# Substitutions in a minibinder against a bacterial phosphatase-like domain

The starting design was a 74-residue minibinder that laid two helices against its target, a bacterial protein annotated as a beta-lactamase hydrolase-like protein with a phosphatase-like domain.

Target sequence: MTKSLWMGMVLALSMTTTSLCVATSDFSRALNANLSVSGQMTPEKFKILLQDGFKSVIVNRPDQEAGNTVKVNQLRDIAEKSRVSVIYQPVSSGAISQADVQEFAKYYNELPKPILMVCRSGSRSAALFNQAKAQGLIHE

Starting design: DEAERKRRLADEAERYLIQAERLAAERGLTEAMLRVQDAMWDVDQAIFTGASLEVLEIALARLIEEIKRLAAQQ

In silico complex, binder last:
């Protein structure tokens, strides 16, 4: 008395094609679909980020801040080749004012997306975004 | 007090980052500098959120370790 033998071989190996959208996200931290933050730029890092398709850049690190080796005009020179605007909105570390938040919100609502914000670590830029969002000032 | 101590720790973190930025530029250490910047993000988040002195000291210790790793690279 024999029941049928099972010879089921399922070769459903889904080939997960890992997209070769190279993790340039290692150079930036996305806060939403429209905005990412990043730390201090080099010319090489900035060129790579522009190739990722950022349409606008906001620089929050003052040119005069200690350790700032790449000034906003250097970033503007690089961005001109990609037709990407660079906005200089310097904010001192630990000193975000309501005026800073409102100025950033105006830029966010007006500038082409996606936007890259740059400071020393990205934290100051993230604080601007989070405060503007919490106040209902931005159209995500 | 605790607020003053936190401020001095933040100033110390900035001095370490300035050194790391200089070394990375001199030696072309882009990947190591990304790890330092990630550790500095944690320090800055602790400062911005008003975290305890203990949390800030832990984040600073990690930053110092990443800077040591950067400095040890060739």
């Amino acid at each position: 008395m024999t029941k049928s033998l099972w010879m089921g071989m399922v070769l459903a190996l889904s080939m997960t094609t890992t997209s070769l959208c190279v993790a340039t996200s290692d150079f930036s931290r996305a806060l939403n679909a429209n905005l990412s933050v990043s730390g201090q730029m080099t010319p090489e890092k900035f060129k790579i980020l522009l190739q990722d398709g950022f349409k606008s850049v906001i620089v929050n690190r003052p040119d005069q801040e200690a350790g700032n080796t790449v000034k906003v005009n250097q970033l503007r020179d690089i961005a001109e080749k990609s037709r990407v605007s660079v906005i200089y909105q310097p904010v001192s570390s630990g000193a975000i004012s309501q005026a800073d938040v409102q100025e950033f919100a105006k830029y966010y609502n007006e500038l082409p997306k996606p936007i890259l914000m740059v400071c020393r670590s990205g934290s100051r830029s993230a604080a601007l975004f989070n405060q503007a969002k919490a106040q209902g000032l931005i159209h995500e | 007090d605790e607020a003053e101590r936190k401020r001095r720790l933040a100033d110390e973190a900035e001095r370490y980052l300035i050194q790391a930025e200089r070394l990375a530029a001199e030696r072309g250490l882009t990947e190591a500098m990304l790890r330092v910047q990630d550790a500095m993000w944690d320090v800055d988040q602790a400062i911005f959120t008003g975290a305890s002195l203990e949390v800030l000291e832990i984040a600073l210790a990690r930053l110092i370790e990443e800077i040591k790793r950067l400095a040890a690279q060739q």

On the binder's first helix, Glu14 and Glu21 formed salt bridges with target Arg120 and Arg61, respectively. On the second, Trp41, Asp44 and Phe48 gathered around target residues 120 to 126, where a loop runs into a helix.

Nothing was measured in a laboratory: every structure and every outcome here was computed. Each design was made from the best one so far, called the reference, and compared with it.

## Leucine 29 to arginine

The first design changed leucine 29 to arginine, at a binder loop position that had no lasting contact with the target. This binder was predicted to bind far more strongly than the starting design and became the reference.

The new arginine lay against target Asp26 and hydrogen-bonded to its backbone, so its long reach probably supplied an extra anchor. The binder also shifted: the backbones of its Trp41 and Gln45 gained hydrogen bonds to target Ser123, while its Leu34 and Gln37 lost contacts.

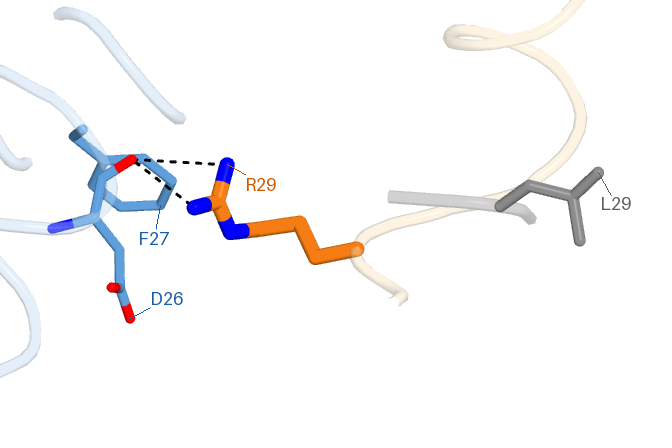
Leucine 29 (old side chain, gray, overlaid on the new pose) to arginine (new side chain, orange), with target Asp26 and Phe27 in blue. Here and below, any dashes link polar atoms that lie close in one sampled model; a bond that most other predictions lack is treated as absent in the text.

## Isoleucine 47 to tyrosine

Binder Ile47, on the second helix, only grazed target Gly94 and Ala95. With tyrosine there, the complex was predicted to hold together far less tightly, and the reference was kept.

The variant could not be placed reliably on the target. The rigid ring may have been too large to fit beside this target loop.

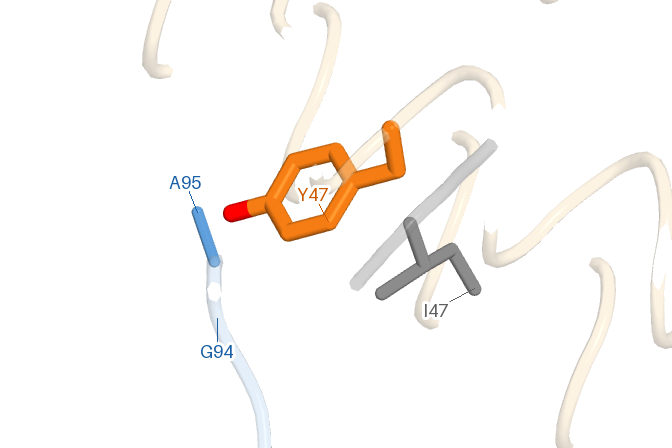
Isoleucine 47 to tyrosine, overlaid on the reference pose beside target Gly94 and Ala95.

## Aspartate 38 to histidine

Binder Asp38, on the second helix, lightly touched the target's Arg29. After its substitution by histidine, predicted binding was weaker, so the aspartate stayed.

Histidine made no consistent contact. A negative charge near that arginine may have helped even without a steady salt bridge.

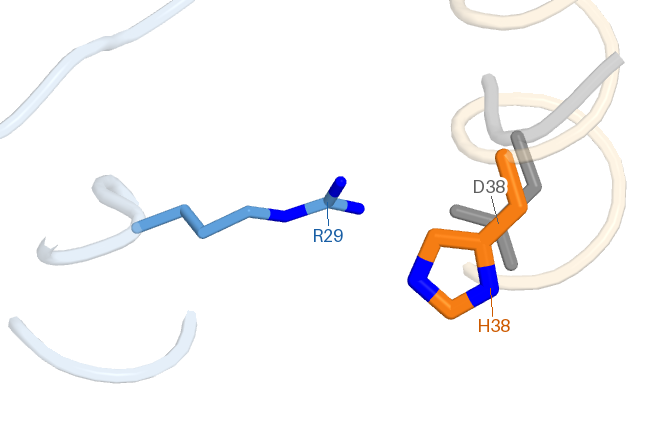
Aspartate 38 to histidine, beside target Arg29.

## Leucine 17 to glutamine, glutamate 21 to arginine, methionine 40 to tryptophan

Binder Leu17 and Glu21 rested against target Arg120, Glu21 also paired with target Arg61, and binder Met40 brushed target Arg120 and Ser121. With all three substituted, the modelled grip loosened greatly, and the design was set aside.

No dependable pose emerged. An arginine facing two target arginines probably caused repulsion, but its effect could not be separated from the other two.

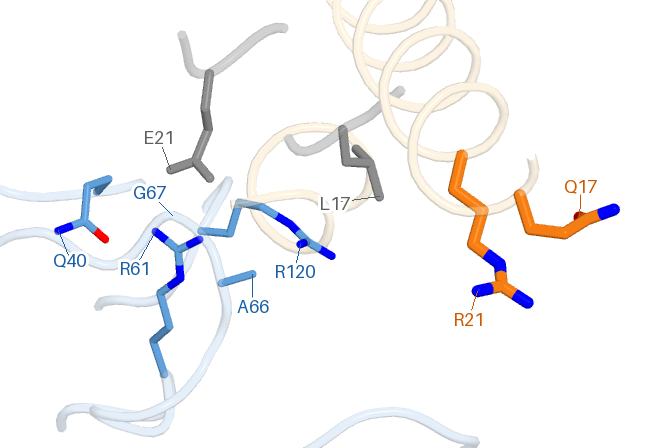
Glutamate 21 to arginine and leucine 17 to glutamine, overlaid on the reference pose with target Gln40, Arg61 and Arg120.

## Tryptophan 41 to glutamine

Binder Trp41 nestled among target Arg29, Val37, Ser121, Gly122, Ser123 and Ala126. The glutamine variant was expected to bind far less avidly than the reference and was dropped.

Its position on the target was uncertain. Glutamine, smaller and more polar, presumably could not cover the surface that the broad indole ring had buried.

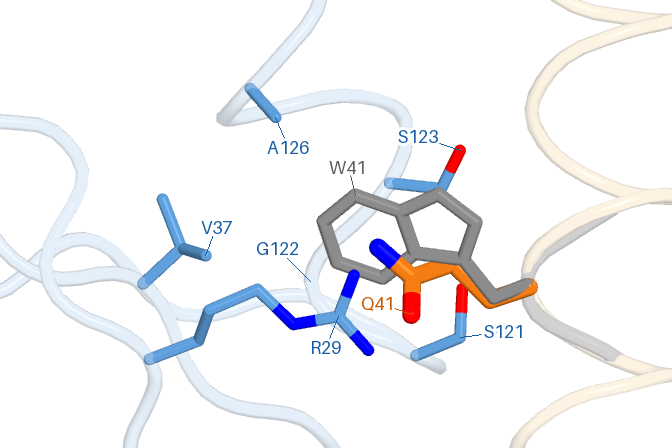
Tryptophan 41 to glutamine, overlaid on the reference pose with target Arg29, Val37, Ser123 and Ala126.

## Isoleucine 47 to leucine

This design changed isoleucine 47, in glancing contact with target Gly94 and Ala95, to leucine. The binder was predicted to bind about as strongly as the reference, which stayed unchanged.

Leucine skimmed the same residues and target Arg120. Together with the tyrosine result, this suggested room for a medium aliphatic side chain but not for a large ring.

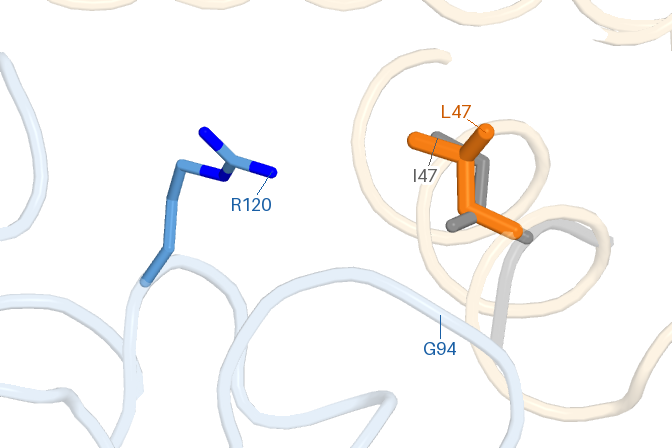
Isoleucine 47 to leucine, near target Gly94 and Arg120.

## Glutamate 21 to valine, tryptophan 41 to isoleucine, glutamine 45 to arginine

In the binder, Glu21 paired with target Arg61, Trp41 covered the patch around target Val37, and Gln45 hydrogen-bonded to target Ser123. The complex with all three substitutions was predicted to be far less tight, and none was kept.

No trustworthy placement was found. Losing the tryptophan may have been enough, as with glutamine there, although this design also removed a salt bridge and added positive charge near an arginine-rich surface.

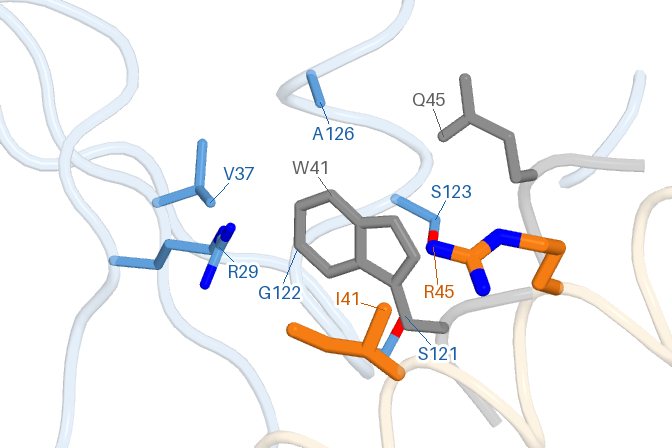
Tryptophan 41 to isoleucine and glutamine 45 to arginine, with target Arg29, Val37 and Ser123.

## Alanine 24 to glycine, alanine 25 to leucine, glutamine 37 to tyrosine

In the reference, binder Ala24 and Ala25 on the first helix and Gln37 on the second had no persistent target contact. After these three substitutions, computed binding was stronger, and the design became the reference.

All three new residues met target Gln40: Gly24 grazed it, Leu25 leaned on it, and Tyr37 added both packing and a hydrogen bond. Binder Glu21 engaged it too. Enclosing this loop glutamine probably outweighed the loss of a hydrogen bond from binder Gln45 and the approach of binder Arg29 to the like-charged target Lys45. No single substitution could be credited.

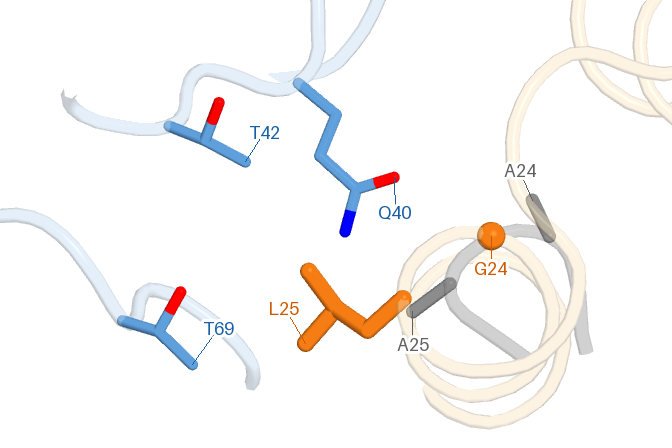
Alanine 25 to leucine and alanine 24 to glycine, with target Gln40, Thr42 and Thr69.

## Phenylalanine 48 to aspartate

Binder Phe48 lay against target Val91, Ser92, Ser93, Ile96 and Arg124, and shared a backbone hydrogen bond with Ile96. The predicted grip of the aspartate variant loosened, so phenylalanine was retained.

Aspartate still touched target Arg124 and hydrogen-bonded to target Ser123 and the backbones of Gly94 and Arg124, while binder Trp41 lost its backbone bond to Ser123. The new polar contacts apparently did not make up for the ring's packing.

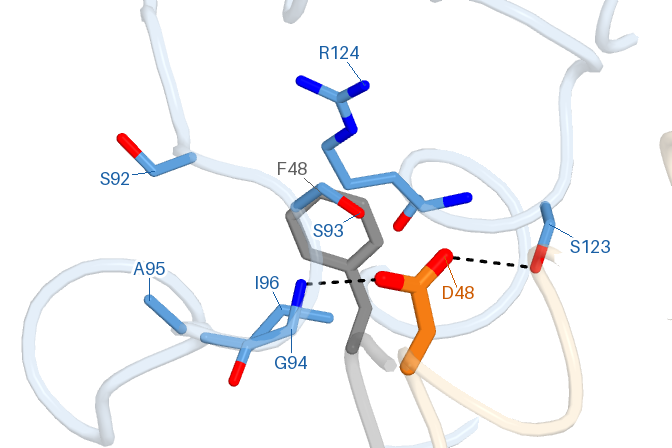
Phenylalanine 48 to aspartate, with target Gly94, Ile96, Ser123 and Arg124.

## Isoleucine 18 to leucine

Binder Ile18, on the first helix, sat against target Ala66. The leucine variant was expected to bind more avidly and became the reference.

Leucine only brushed target Ala66 and Gly67, so the contacts did not explain the gain. Leucine generally suits a helix better than beta-branched isoleucine, which may have helped.

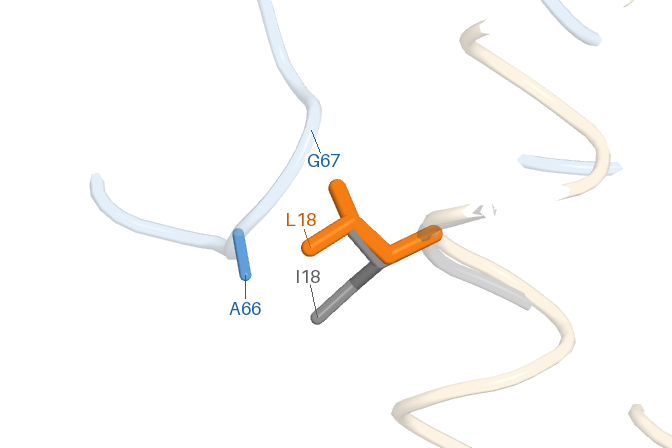
Isoleucine 18 to leucine, beside target Ala66 and Gly67.

## Leucine 25 to tryptophan

Here binder leucine 25, which leaned on target Gln40, was changed to tryptophan. This binder was predicted to bind far more weakly than the reference and was discarded.

The tryptophan lay on target Thr42 and Thr69 instead, and the pose shifted. Some contacts appeared elsewhere, but binder Glu21 lost its hold on target Gln40 and Arg120. The larger ring probably disrupted the arrangement around that glutamine.

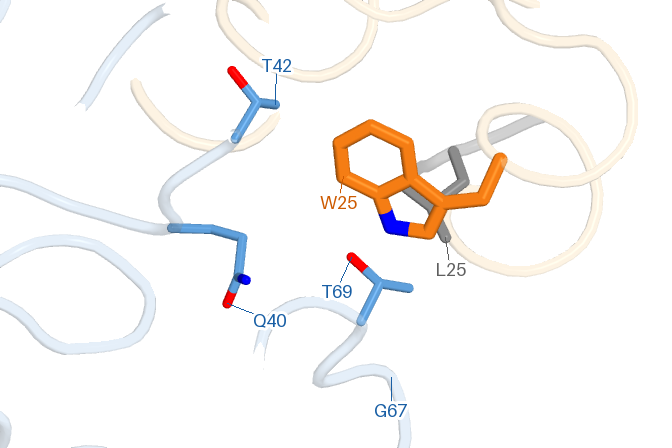
Leucine 25 to tryptophan, with target Gln40, Thr42 and Thr69.

## Aspartate 44 to asparagine

Binder Asp44 formed a salt bridge with target Arg120 and a hydrogen bond with target Ser121. After the change to asparagine, predicted binding was much weaker, and the reference stood.

The variant had no well-defined pose. Asparagine has nearly the same shape but is neutral, which pointed to the negative charge as the important feature.

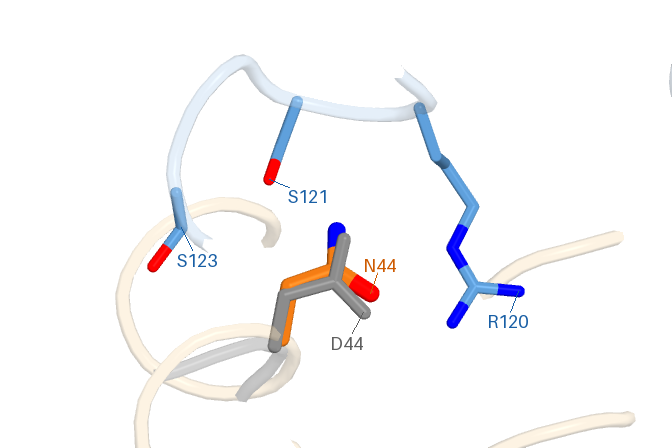
Aspartate 44 to asparagine, overlaid on the reference pose with target Arg120, Ser121 and Ser123.

## Tryptophan 41 to glutamine, isoleucine 47 to leucine, phenylalanine 48 to tyrosine

Binder Trp41 covered the patch around target Val37, while binder Ile47 skimmed the target loop containing Ser93 and binder Phe48 pressed against it. With all three substituted, the modelled grip slackened sharply, and the design was not kept.

Its contacts could not be assigned reliably. Glutamine 41 alone had caused a large predicted loss and leucine 47 alone had been neutral, so the missing tryptophan was a likely cause. The tyrosine's effect remained unknown.

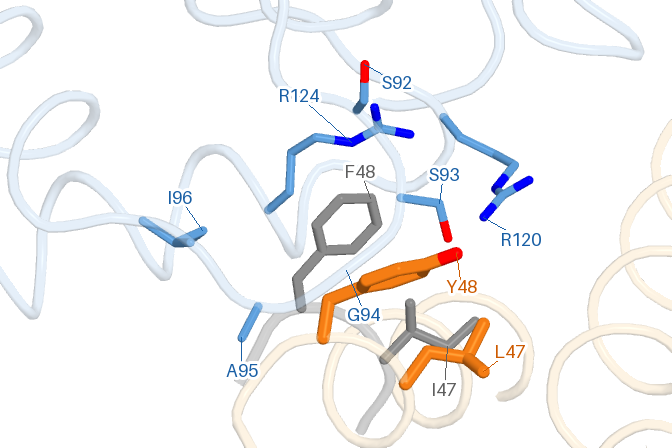
Phenylalanine 48 to tyrosine and isoleucine 47 to leucine, overlaid on the reference pose with target Ser93, Ile96 and Arg124.

## Leucine 17 to valine

Binder Leu17 rested on target Arg120. The valine variant was expected to bind far less avidly than the reference, so leucine stayed.

No convincing pose was obtained. Valine is shorter and less favorable in a helix, so it may have failed to reach the arginine or unsettled the first helix.

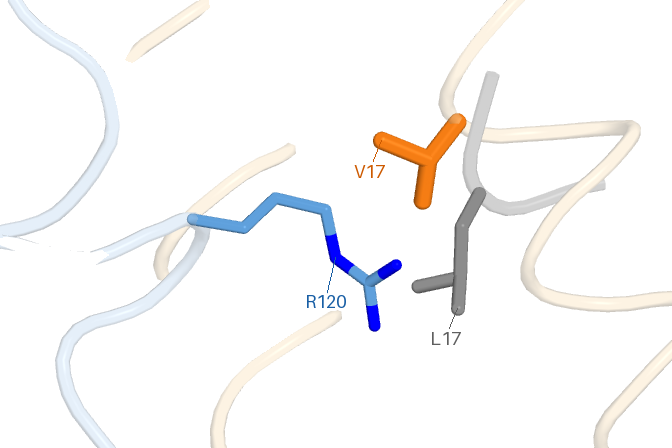
Leucine 17 to valine, beside target Arg120.

## Leucine 17 to threonine, leucine 18 to valine, tryptophan 41 to alanine

This design shortened three binder side chains: Leu17 on target Arg120, Leu18 near target Ala66 and Gly67, and Trp41 over target Val37 and its neighbors. It was predicted to bind far more weakly and was dropped.

The binder could not be positioned with confidence. Lost packing at positions 17 and 41 would fit the earlier single substitutions, though the share of each was unclear.

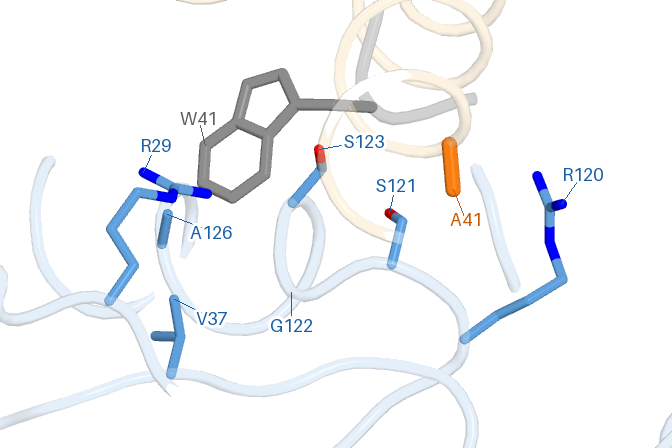
Tryptophan 41 to alanine, with target Arg29, Val37, Ser123 and Ala126.

## Tryptophan 41 to arginine, aspartate 44 to tyrosine, phenylalanine 48 to aspartate

Binder Trp41, Asp44 and Phe48 together held the target stretch from Arg120 to Ala126. With all three replaced, the complex was predicted to be much less tight, and the reference was unchanged.

The pose was unresolved. Each position had been sensitive on its own, and this design probably suffered from losing both original rings along with a salt bridge.

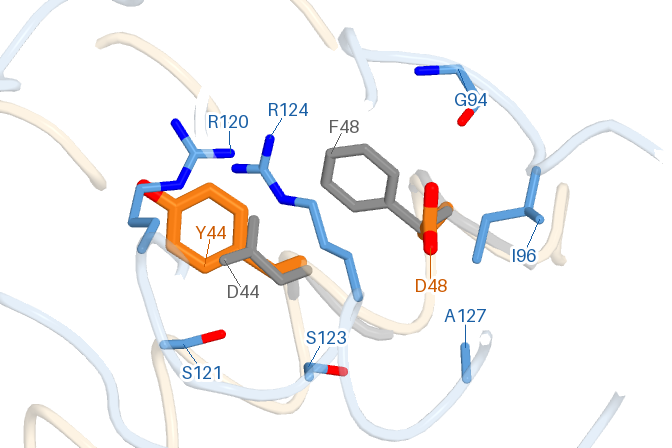
Phenylalanine 48 to aspartate and aspartate 44 to tyrosine, overlaid on the reference pose with target Ile96, Arg120 and Arg124.

## Phenylalanine 48 to tryptophan

Binder Phe48 sat between target Arg124 and the target loop from Val91 to Ile96. The predicted grip of the tryptophan variant loosened greatly, and the substitution was not kept.

Tryptophan touched target Ser93, Gly94, Ile96 and Arg124, but lost Val91, Ser92 and the backbone hydrogen bond with Ile96. Binder Tyr37 also let go of target Gln40. The larger ring may have fitted poorly enough to disturb distant contacts.

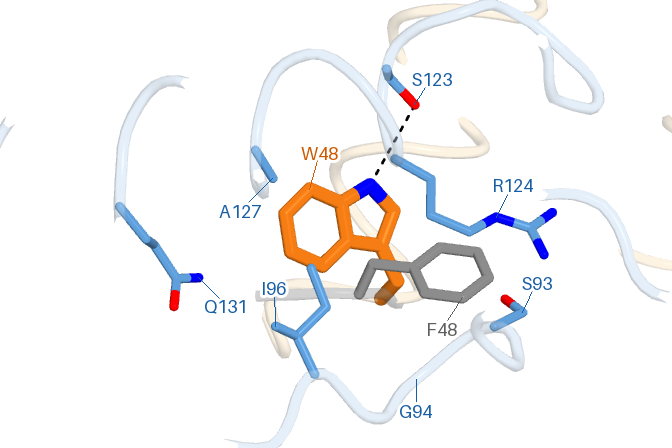
Phenylalanine 48 to tryptophan, with target Ser93, Gly94, Ile96 and Arg124.

## The final design and what this target wants

The best design carried leucine 29 to arginine, alanine 24 to glycine, alanine 25 to leucine, glutamine 37 to tyrosine and isoleucine 18 to leucine. It was predicted to bind far more strongly than the start, with a confidently modelled interface.

Final design: DEAERKRRLADEAERYLLQAERLGLERGRTEAMLRVYDAMWDVDQAIFTGASLEVLEIALARLIEEIKRLAAQQ

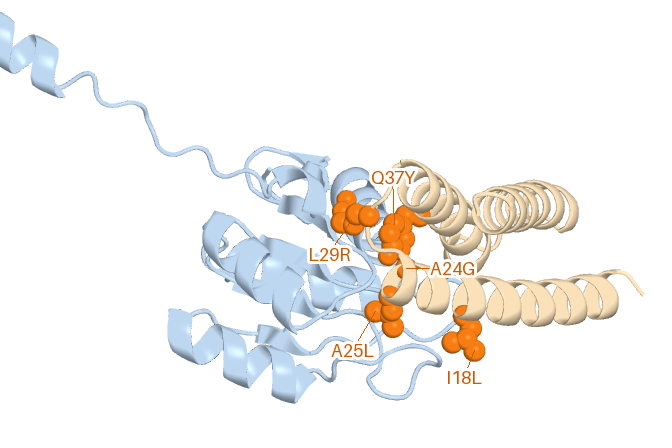
The final complex, with the target in pale blue, the binder in pale orange and the side chains that differ from the start as orange spheres.

The predictions favored a core of three binder residues on the second helix: tryptophan at 41 to cover the patch around target Val37, negatively charged aspartate at 44 to pair with target Arg120, and phenylalanine at 48 to fit beside target Ile96. They also favored leucine at 17 against target Arg120 and aspartate at 38 near target Arg29. Binder Glu14 and Glu21 supplied further salt bridges to target arginines, although neither was tested alone.

Around that core, the predictions favored arginine at binder position 29 to reach the backbone of target Asp26, leucine at 18, and Gly24, Leu25 and Tyr37 as a group around target Gln40. They argued against removing the binder's negative charges near target arginines, shrinking positions 17 or 41, putting aspartate at 48, or adding larger rings at 25, 47 or 48.